# A minibinder against tRNA1(Val) (adenine(37)-N6)-methyltransferase

The target is tRNA1(Val) (adenine(37)-N6)-methyltransferase from *Shewanella putrefaciens*.

Target sequence: MAFTFKQFHIDDLNCGMAVSTDAVVLGAWAPLTNAKQILDIGAGSGILGLMAAQRSQANITCIELDNTAAIACQHNIAQSPWASRIRLVQGSIQQLSQAEEYQGYFDHIICNPPYFEHGPQAQLSQRAMARHTDQLSFNELLAAIEQCLSPNGLASLILPIQSLHNFNHLLSQSRLEWVERVDIKSVEGKRANRVLCLLTTQTHRTVEPKVSELTLRDTSGQYSQAMVHLTQDFYLKL

Starting binder: REVSVSELSEQEREVLRQLIKVYAPDSEIKKIELEPTNKSGNLVTLYVFTEDGQVFSQELFKEPR

A model of the two together, with the target as the first chain:
Amino acid sequence: MAFTFKQFHIDDLNCGMAVSTDAVVLGAWAPLTNAKQILDIGAGSGILGLMAAQRSQANITCIELDNTAAIACQHNIAQSPWASRIRLVQGSIQQLSQAEEYQGYFDHIICNPPYFEHGPQAQLSQRAMARHTDQLSFNELLAAIEQCLSPNGLASLILPIQSLHNFNHLLSQSRLEWVERVDIKSVEGKRANRVLCLLTTQTHRTVEPKVSELTLRDTSGQYSQAMVHLTQDFYLKL
Amino acid sequence: REVSVSELSEQEREVLRQLIKVYAPDSEIKKIELEPTNKSGNLVTLYVFTEDGQVFSQELFKEPR
């Protein structure tokens, strides 16, 4: 699968990593203006790291565990205009977060974590919490963010709204705090189905989190004005 | 430094197989090099050189012992 943006190209090298709207919305939304060191966790094809390079002057580190995804990510970085500022490392986020050189290192962390499919999400979330692999994955992600994020650094995530209850539970057990929440409606008039999350490790916050919403498409299927403004530097056709 | 396939870890061999599969499925391998990229030595770059002059690489964390 291949997808061409205005300034770069994504080829998944036939590994089944289609460009998702969730990734594009997250990558366009994350507040990267002053970031100097950015981490893309679970980089996949490298889309978030490439978007971050386009929107900033930062050095970008992509971490990806899956071998075939990492090779596609490296290919896409090499073909991009920002190859000299983007570094792919193959490995787990746990390995990176334990490495001395990455303690408190990143001003911004971006992650599009995996979701559960549609269906009884509350029941699946209970099963995931009972199974060490899935529960440790969320706990490990939050712990890694805590370890790698610089003082006053920010983390940008996108989550299904049905995961939010469990996510907030785990977040309450961490030193990470909400800065901003954006509820995403795929279509005007429908309930929100995704949430953009901006988090920090700052412990002296006195400001309530900002809460807003974003509608991606109108009822005719056209991108909303907000979606066009958000993504116009990336999508070729809007 | 140049290494043989037998000197690679299981993880490194898998990375090698995928690099070859994706970039050079029909090329003969000239040599393989493994270079540390950090002071602690737990971050390394695997380089693959083909007989027809291509070079591919992948940086990876070594598996814990």

All structures and outcomes here come from computational prediction, and none has been measured.

## The pairing strand

The first trial is E59W, in the binder's third strand, where Glu59 forms a salt bridge with target Arg87 and pairs its backbone with that of target Gln90. The prediction is essentially unchanged, so the starting design remains the incumbent, the best so far. The variant cannot be placed reliably on the target, which leaves the tryptophan's contacts unknown.

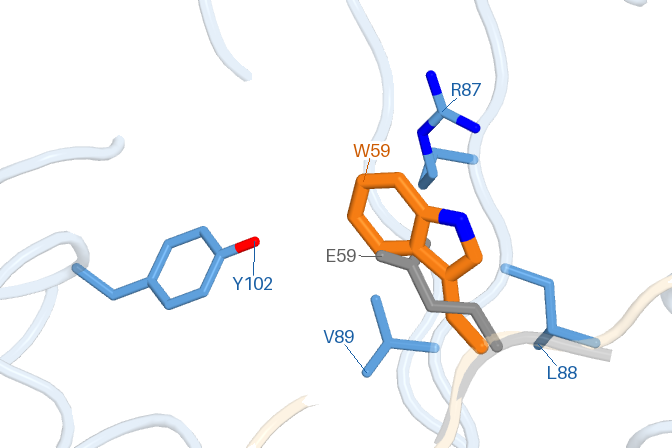
E59W beside target Arg87, Leu88, Val89 and Tyr102, with the old side chain gray, the new one orange and target residues blue. Here and below, any dashes link polar atoms that lie close in one sampled model; the text counts only contacts that most of the models share.

Next comes V15H+F61T+E63T. Binder Val15, in the first helix, and Glu63, in a loop, only graze the target, whereas Phe61 pairs with the backbone of target Gln90 and nestles among Ile63, Val89, Gln95, Leu96 and Ala99. The combination is a predicted loss and is dropped. No dependable pose emerges. Taking a ring out of a largely nonpolar site is a plausible cost, but the three effects cannot be separated.

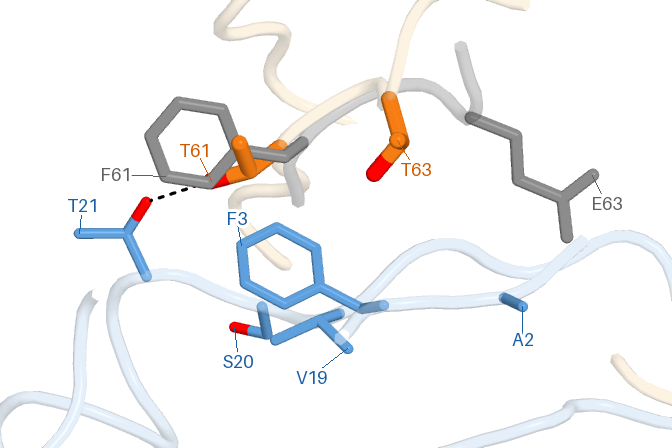
F61T and E63T, with the old binder laid onto the new pose, near target Ala2, Phe3, Val19, Ser20 and Thr21.

L60M changes a strand leucine that rests against target Gln90. This swap is expected to help and enters the incumbent. Met60 keeps that contact, while binder Gln11 gains a hydrogen bond to the same glutamine and binder Tyr23 leaves target His75. The more flexible methionine may fit better around Gln90.

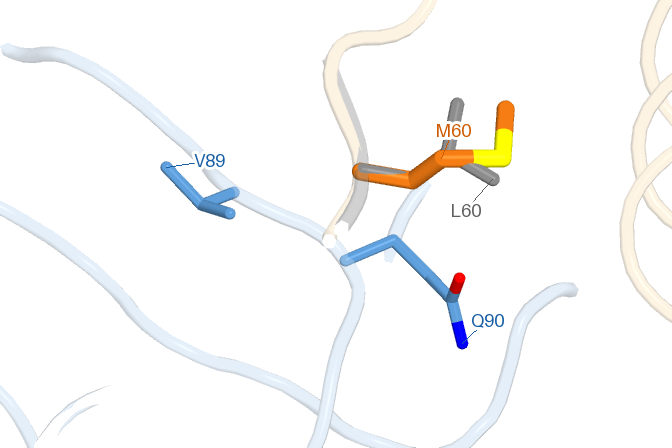
L60M beside target Val89 and Gln90.

## The helix near target Asn67

E14S shortens a helix glutamate that leans on target Asn67. The result is predicted to be neutral, and the incumbent stands. Ser14 hydrogen-bonds to Asn67 through both backbone and side chain, but such bonds may do little more than replace those made with water.

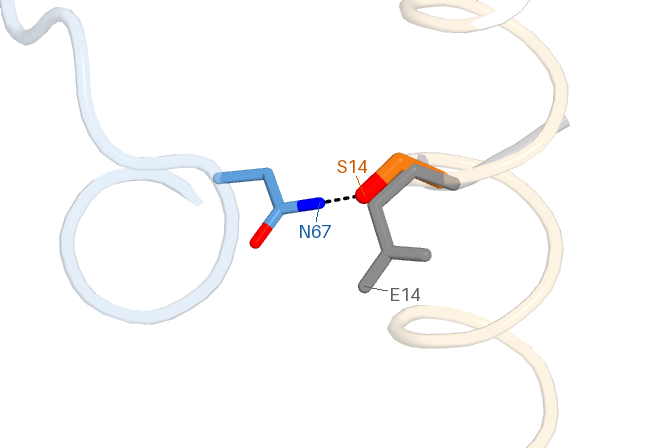
E14S beside target Asn67.

One turn along, Q18A trims a glutamine lying against target Ile71. Predicted binding holds steady, and the swap is not kept. Ala18 touches target Asn67 instead, suggesting that the long side chain is dispensable.

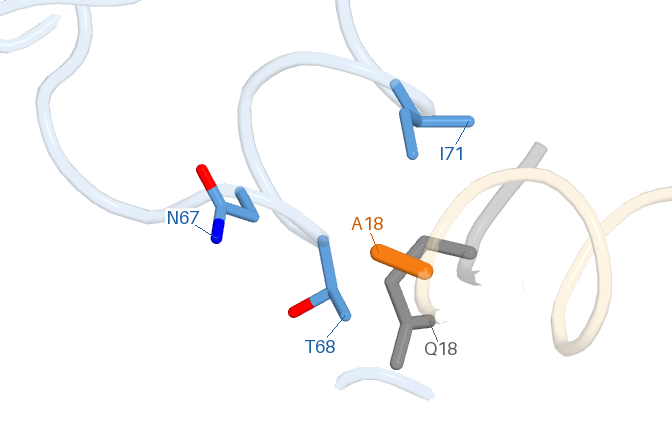
Q18A with target Asn67, Thr68 and Ile71.

## Around target Arg87

T37A alters a loop threonine that only brushes target Arg87. The variant is expected to be a weaker binder and is set aside. Ala37 is just as peripheral. Elsewhere, binder Gln11 loses its hydrogen bond to target Gln90, but the local contacts do not explain the result.

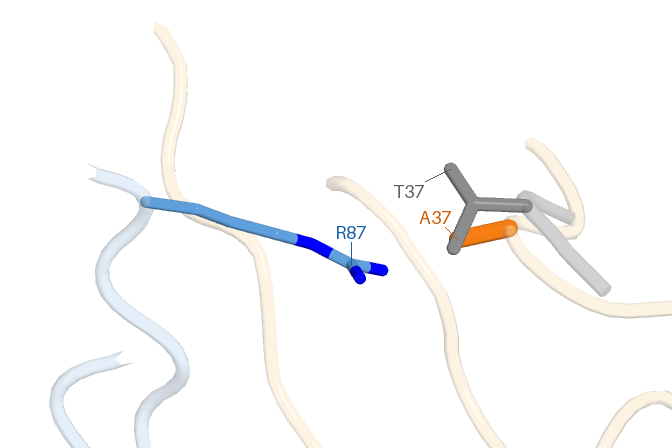
T37A beside target Arg87.

E59S returns to the strand glutamate, which in the incumbent bridges to target Arg87 and touches Val89. It is expected to hurt, so Glu59 stays. Serine keeps the backbone pairing and hydrogen-bonds to Arg87, but gives up the charge pair and the Val89 contact. Since tryptophan was tolerated, albeit in an uncertain pose, lost bulk may matter as well as lost charge.

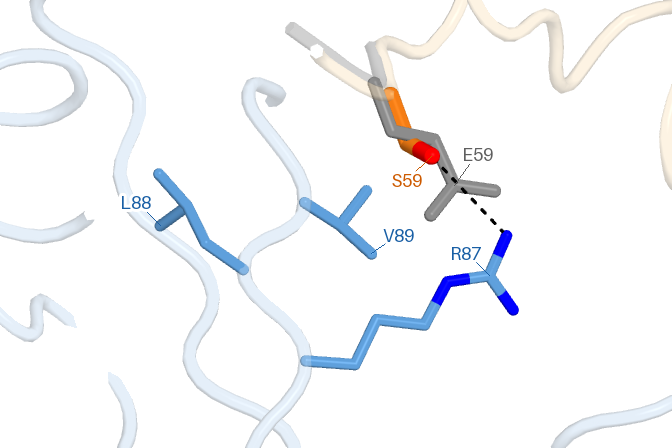
E59S with target Arg87, Leu88 and Val89.

## The surface spanning target Ile71 and Gln90

Q11S replaces the helix glutamine that hydrogen-bonds to target Gln90. Neither gain nor loss is predicted, and Gln11 remains. Ser11 finds no lasting partner, though binder Val15 now meets target Gln90 and binder Gln18 reaches target Asn67 and Thr68, perhaps in compensation.

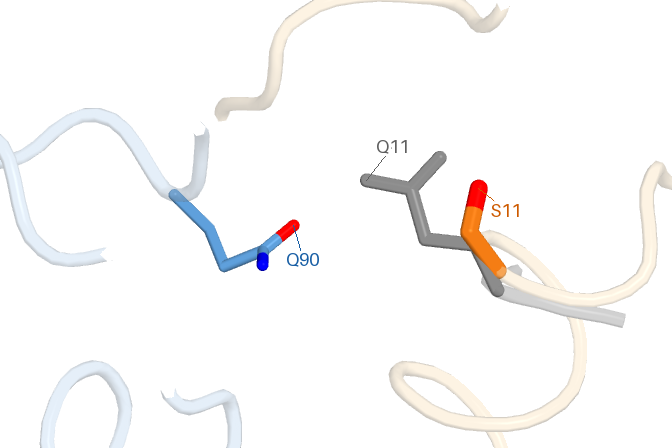
Q11S beside target Gln90.

Q58Y puts a ring on the third strand, where glutamine touches only target Gln90. The outcome is a predicted gain, and the swap is carried forward. Tyr58 retains that contact, extends to target Ala70 and Ile71, and hydrogen-bonds to Asn67. The backbone of binder Ser57 also gains a bond to target Gln74. Covering the nonpolar patch on the target helix is a likely source of the benefit.

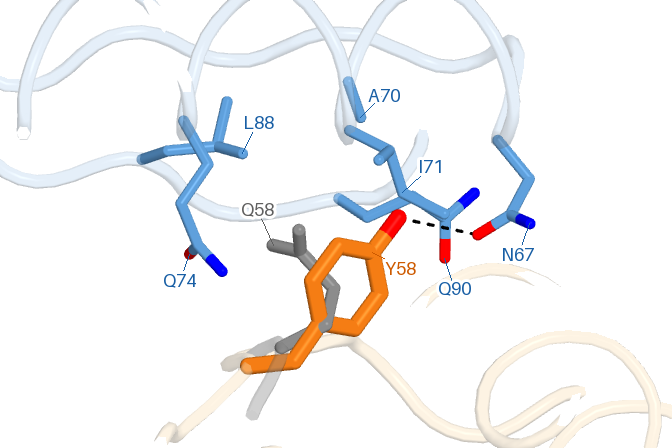
Q58Y among target Asn67, Ala70, Ile71, Gln74, Leu88 and Gln90.

The next trial is Q18I+Y23L+N38R. In the binder's helix, Gln18 touches target Ile71, and Tyr23 lies against target His75 and bonds to its backbone. The binder's loop residue Asn38 hydrogen-bonds to target Glu101. Together the swaps leave the prediction about level and are not adopted. Ile18 still meets Ile71, and Leu23 contacts target Leu13, Ile71 and His75. Arg38 touches Glu101 but brings its positive charge near target Arg87, so repulsion might offset any improved packing.

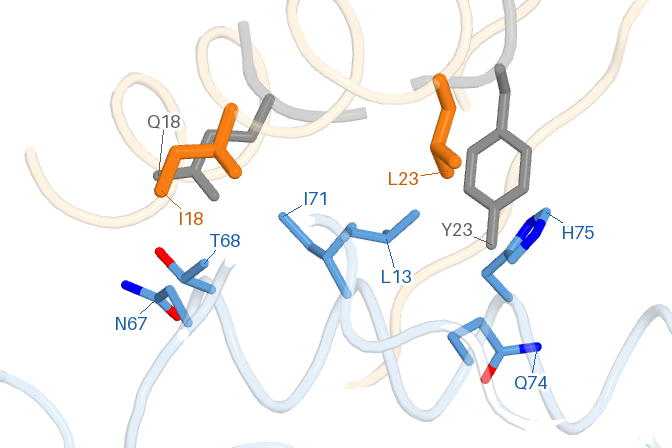
Y23L and Q18I with target Leu13, Asn67, Thr68, Ile71, Gln74 and His75.

Q11S is then tried with Tyr58 in place, again removing the glutamine bonded to target Gln90. It makes no appreciable predicted difference, and the incumbent is retained. Ser11 merely skims target Asn67. Two neutral results suggest that this hydrogen bond adds little by itself.

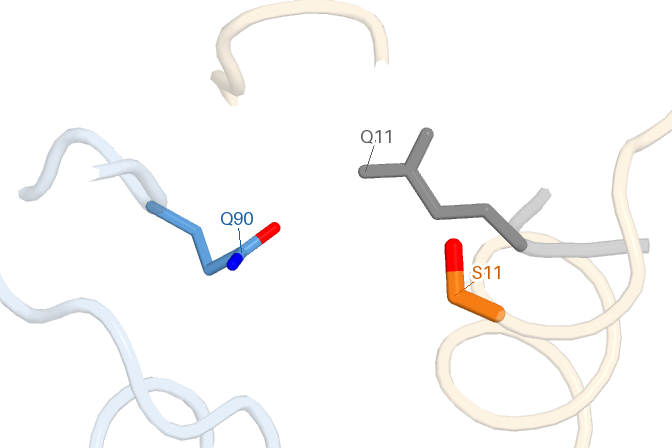
Q11S in the Tyr58 design, beside target Gln90.

Q18L exchanges the helix glutamine on target Ile71 for a nonpolar residue of similar size. The variant is expected to bind about as well and is not kept. Leu18 touches the same isoleucine, so extra hydrophobicity here seems to bring no reward.

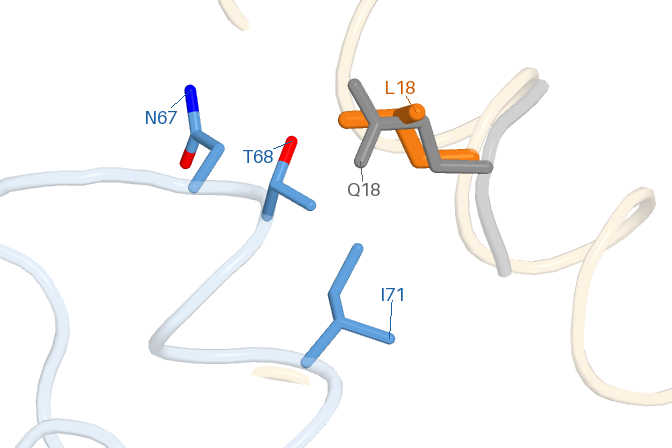
Q18L with target Asn67, Thr68 and Ile71.

Q18A+L43I+Y58L spans the binder's helix and two strands. Gln18 contacts target Ile71, and Leu43, in the second strand, sits at the fringe of target Arg87, Val89 and Glu101. Tyr58 covers target Ala70, Ile71 and Gln90 while bonding to Asn67. This design is expected to be a stronger binder and becomes the incumbent. Ala18 and Ile43 make only glancing contacts, while Leu58 keeps the tyrosine's packing partners, adds target Gln74 and gives up the hydrogen bond. Leucine may suit the patch better, and Q18A alone was neutral earlier, but no trial isolates the source of the gain.

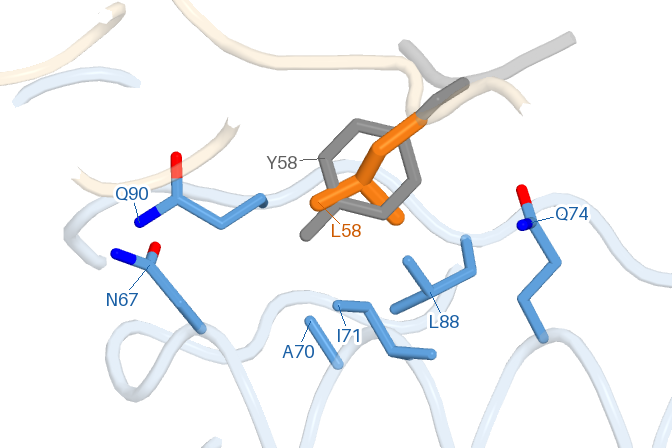
Y58L among target Asn67, Ala70, Ile71, Gln74, Leu88 and Gln90.

## The terminal loop and the helix face

K62A shortens a lysine just past the third strand, in marginal contact with target Gln95. It brings a predicted gain and is kept. Ala62 has no steady target partner, although binder Val15 now settles against target Gln90 and binder Ala18 against target Asn67. The effect may be indirect, as the contacts at position 62 do not account for it.

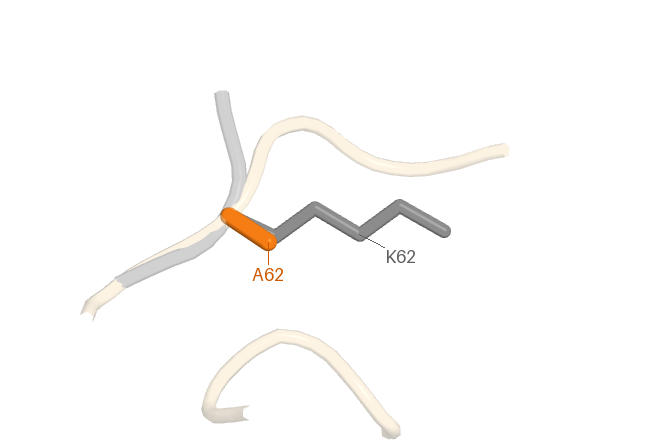
K62A, with no target residue close enough to be drawn.

V15H places a larger, polar ring where the helix valine meets target Gln90. The predicted loss is large, and Val15 is retained. His15 lies against target Ala70 and Ile71, while binder Leu19 loses its contact with Ile71 and binder Gln11 its bond to Gln90. Histidine probably crowds the patch used by binder Leu58 and shifts the helix. It may also have contributed to the earlier loss with V15H+F61T+E63T.

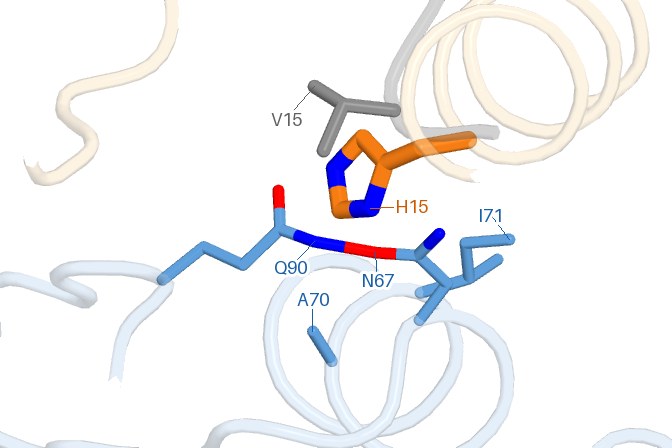
V15H, with the old binder laid onto the new pose, near target Asn67, Ala70, Ile71 and Gln90.

## The interface as a whole

The best design carries Q18A+L43I+Q58L+L60M+K62A. Its interface is modelled with confidence, and it is expected to be a much stronger binder than the starting design.

Final binder: REVSVSELSEQEREVLRALIKVYAPDSEIKKIELEPTNKSGNIVTLYVFTEDGQVFSLEMFAEPR

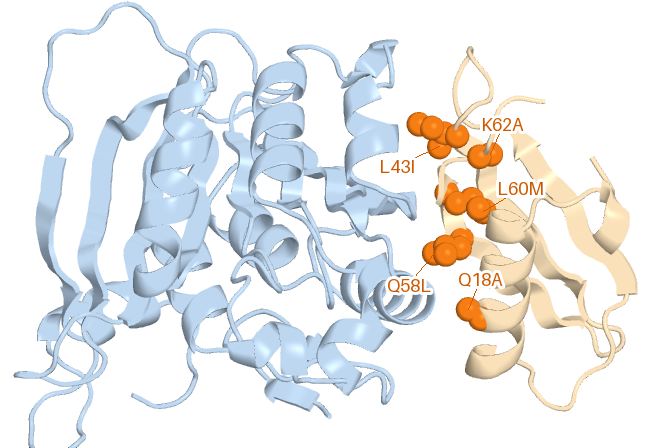
The final complex, with the target pale blue, the binder pale orange and side chains that differ from the start as orange spheres.

The predictions favor a binder strand whose backbone pairs with target Gln90 through positions 59 and 61. Along it, they favor leucine or tyrosine at 58 to cover target Ala70 and Ile71, glutamate over serine at 59 beside target Arg87, and methionine at 60 against Gln90. Binder Phe61 fills the site lined by target Ile63, Val89, Leu96, Ala99 and Tyr102, although it is never varied alone.

On the binder's helix, the modelled fit favors a compact valine at 15, with Leu19, Val22 and Tyr23 gathered around target Ile71. Positions 11, 14 and 18 tolerate the swaps tried, and in the terminal loop alanine is preferred to lysine at 62. The changes to avoid are histidine at 15 above all, serine at 59, alanine at 37 and, less certainly, removal of the ring at 61.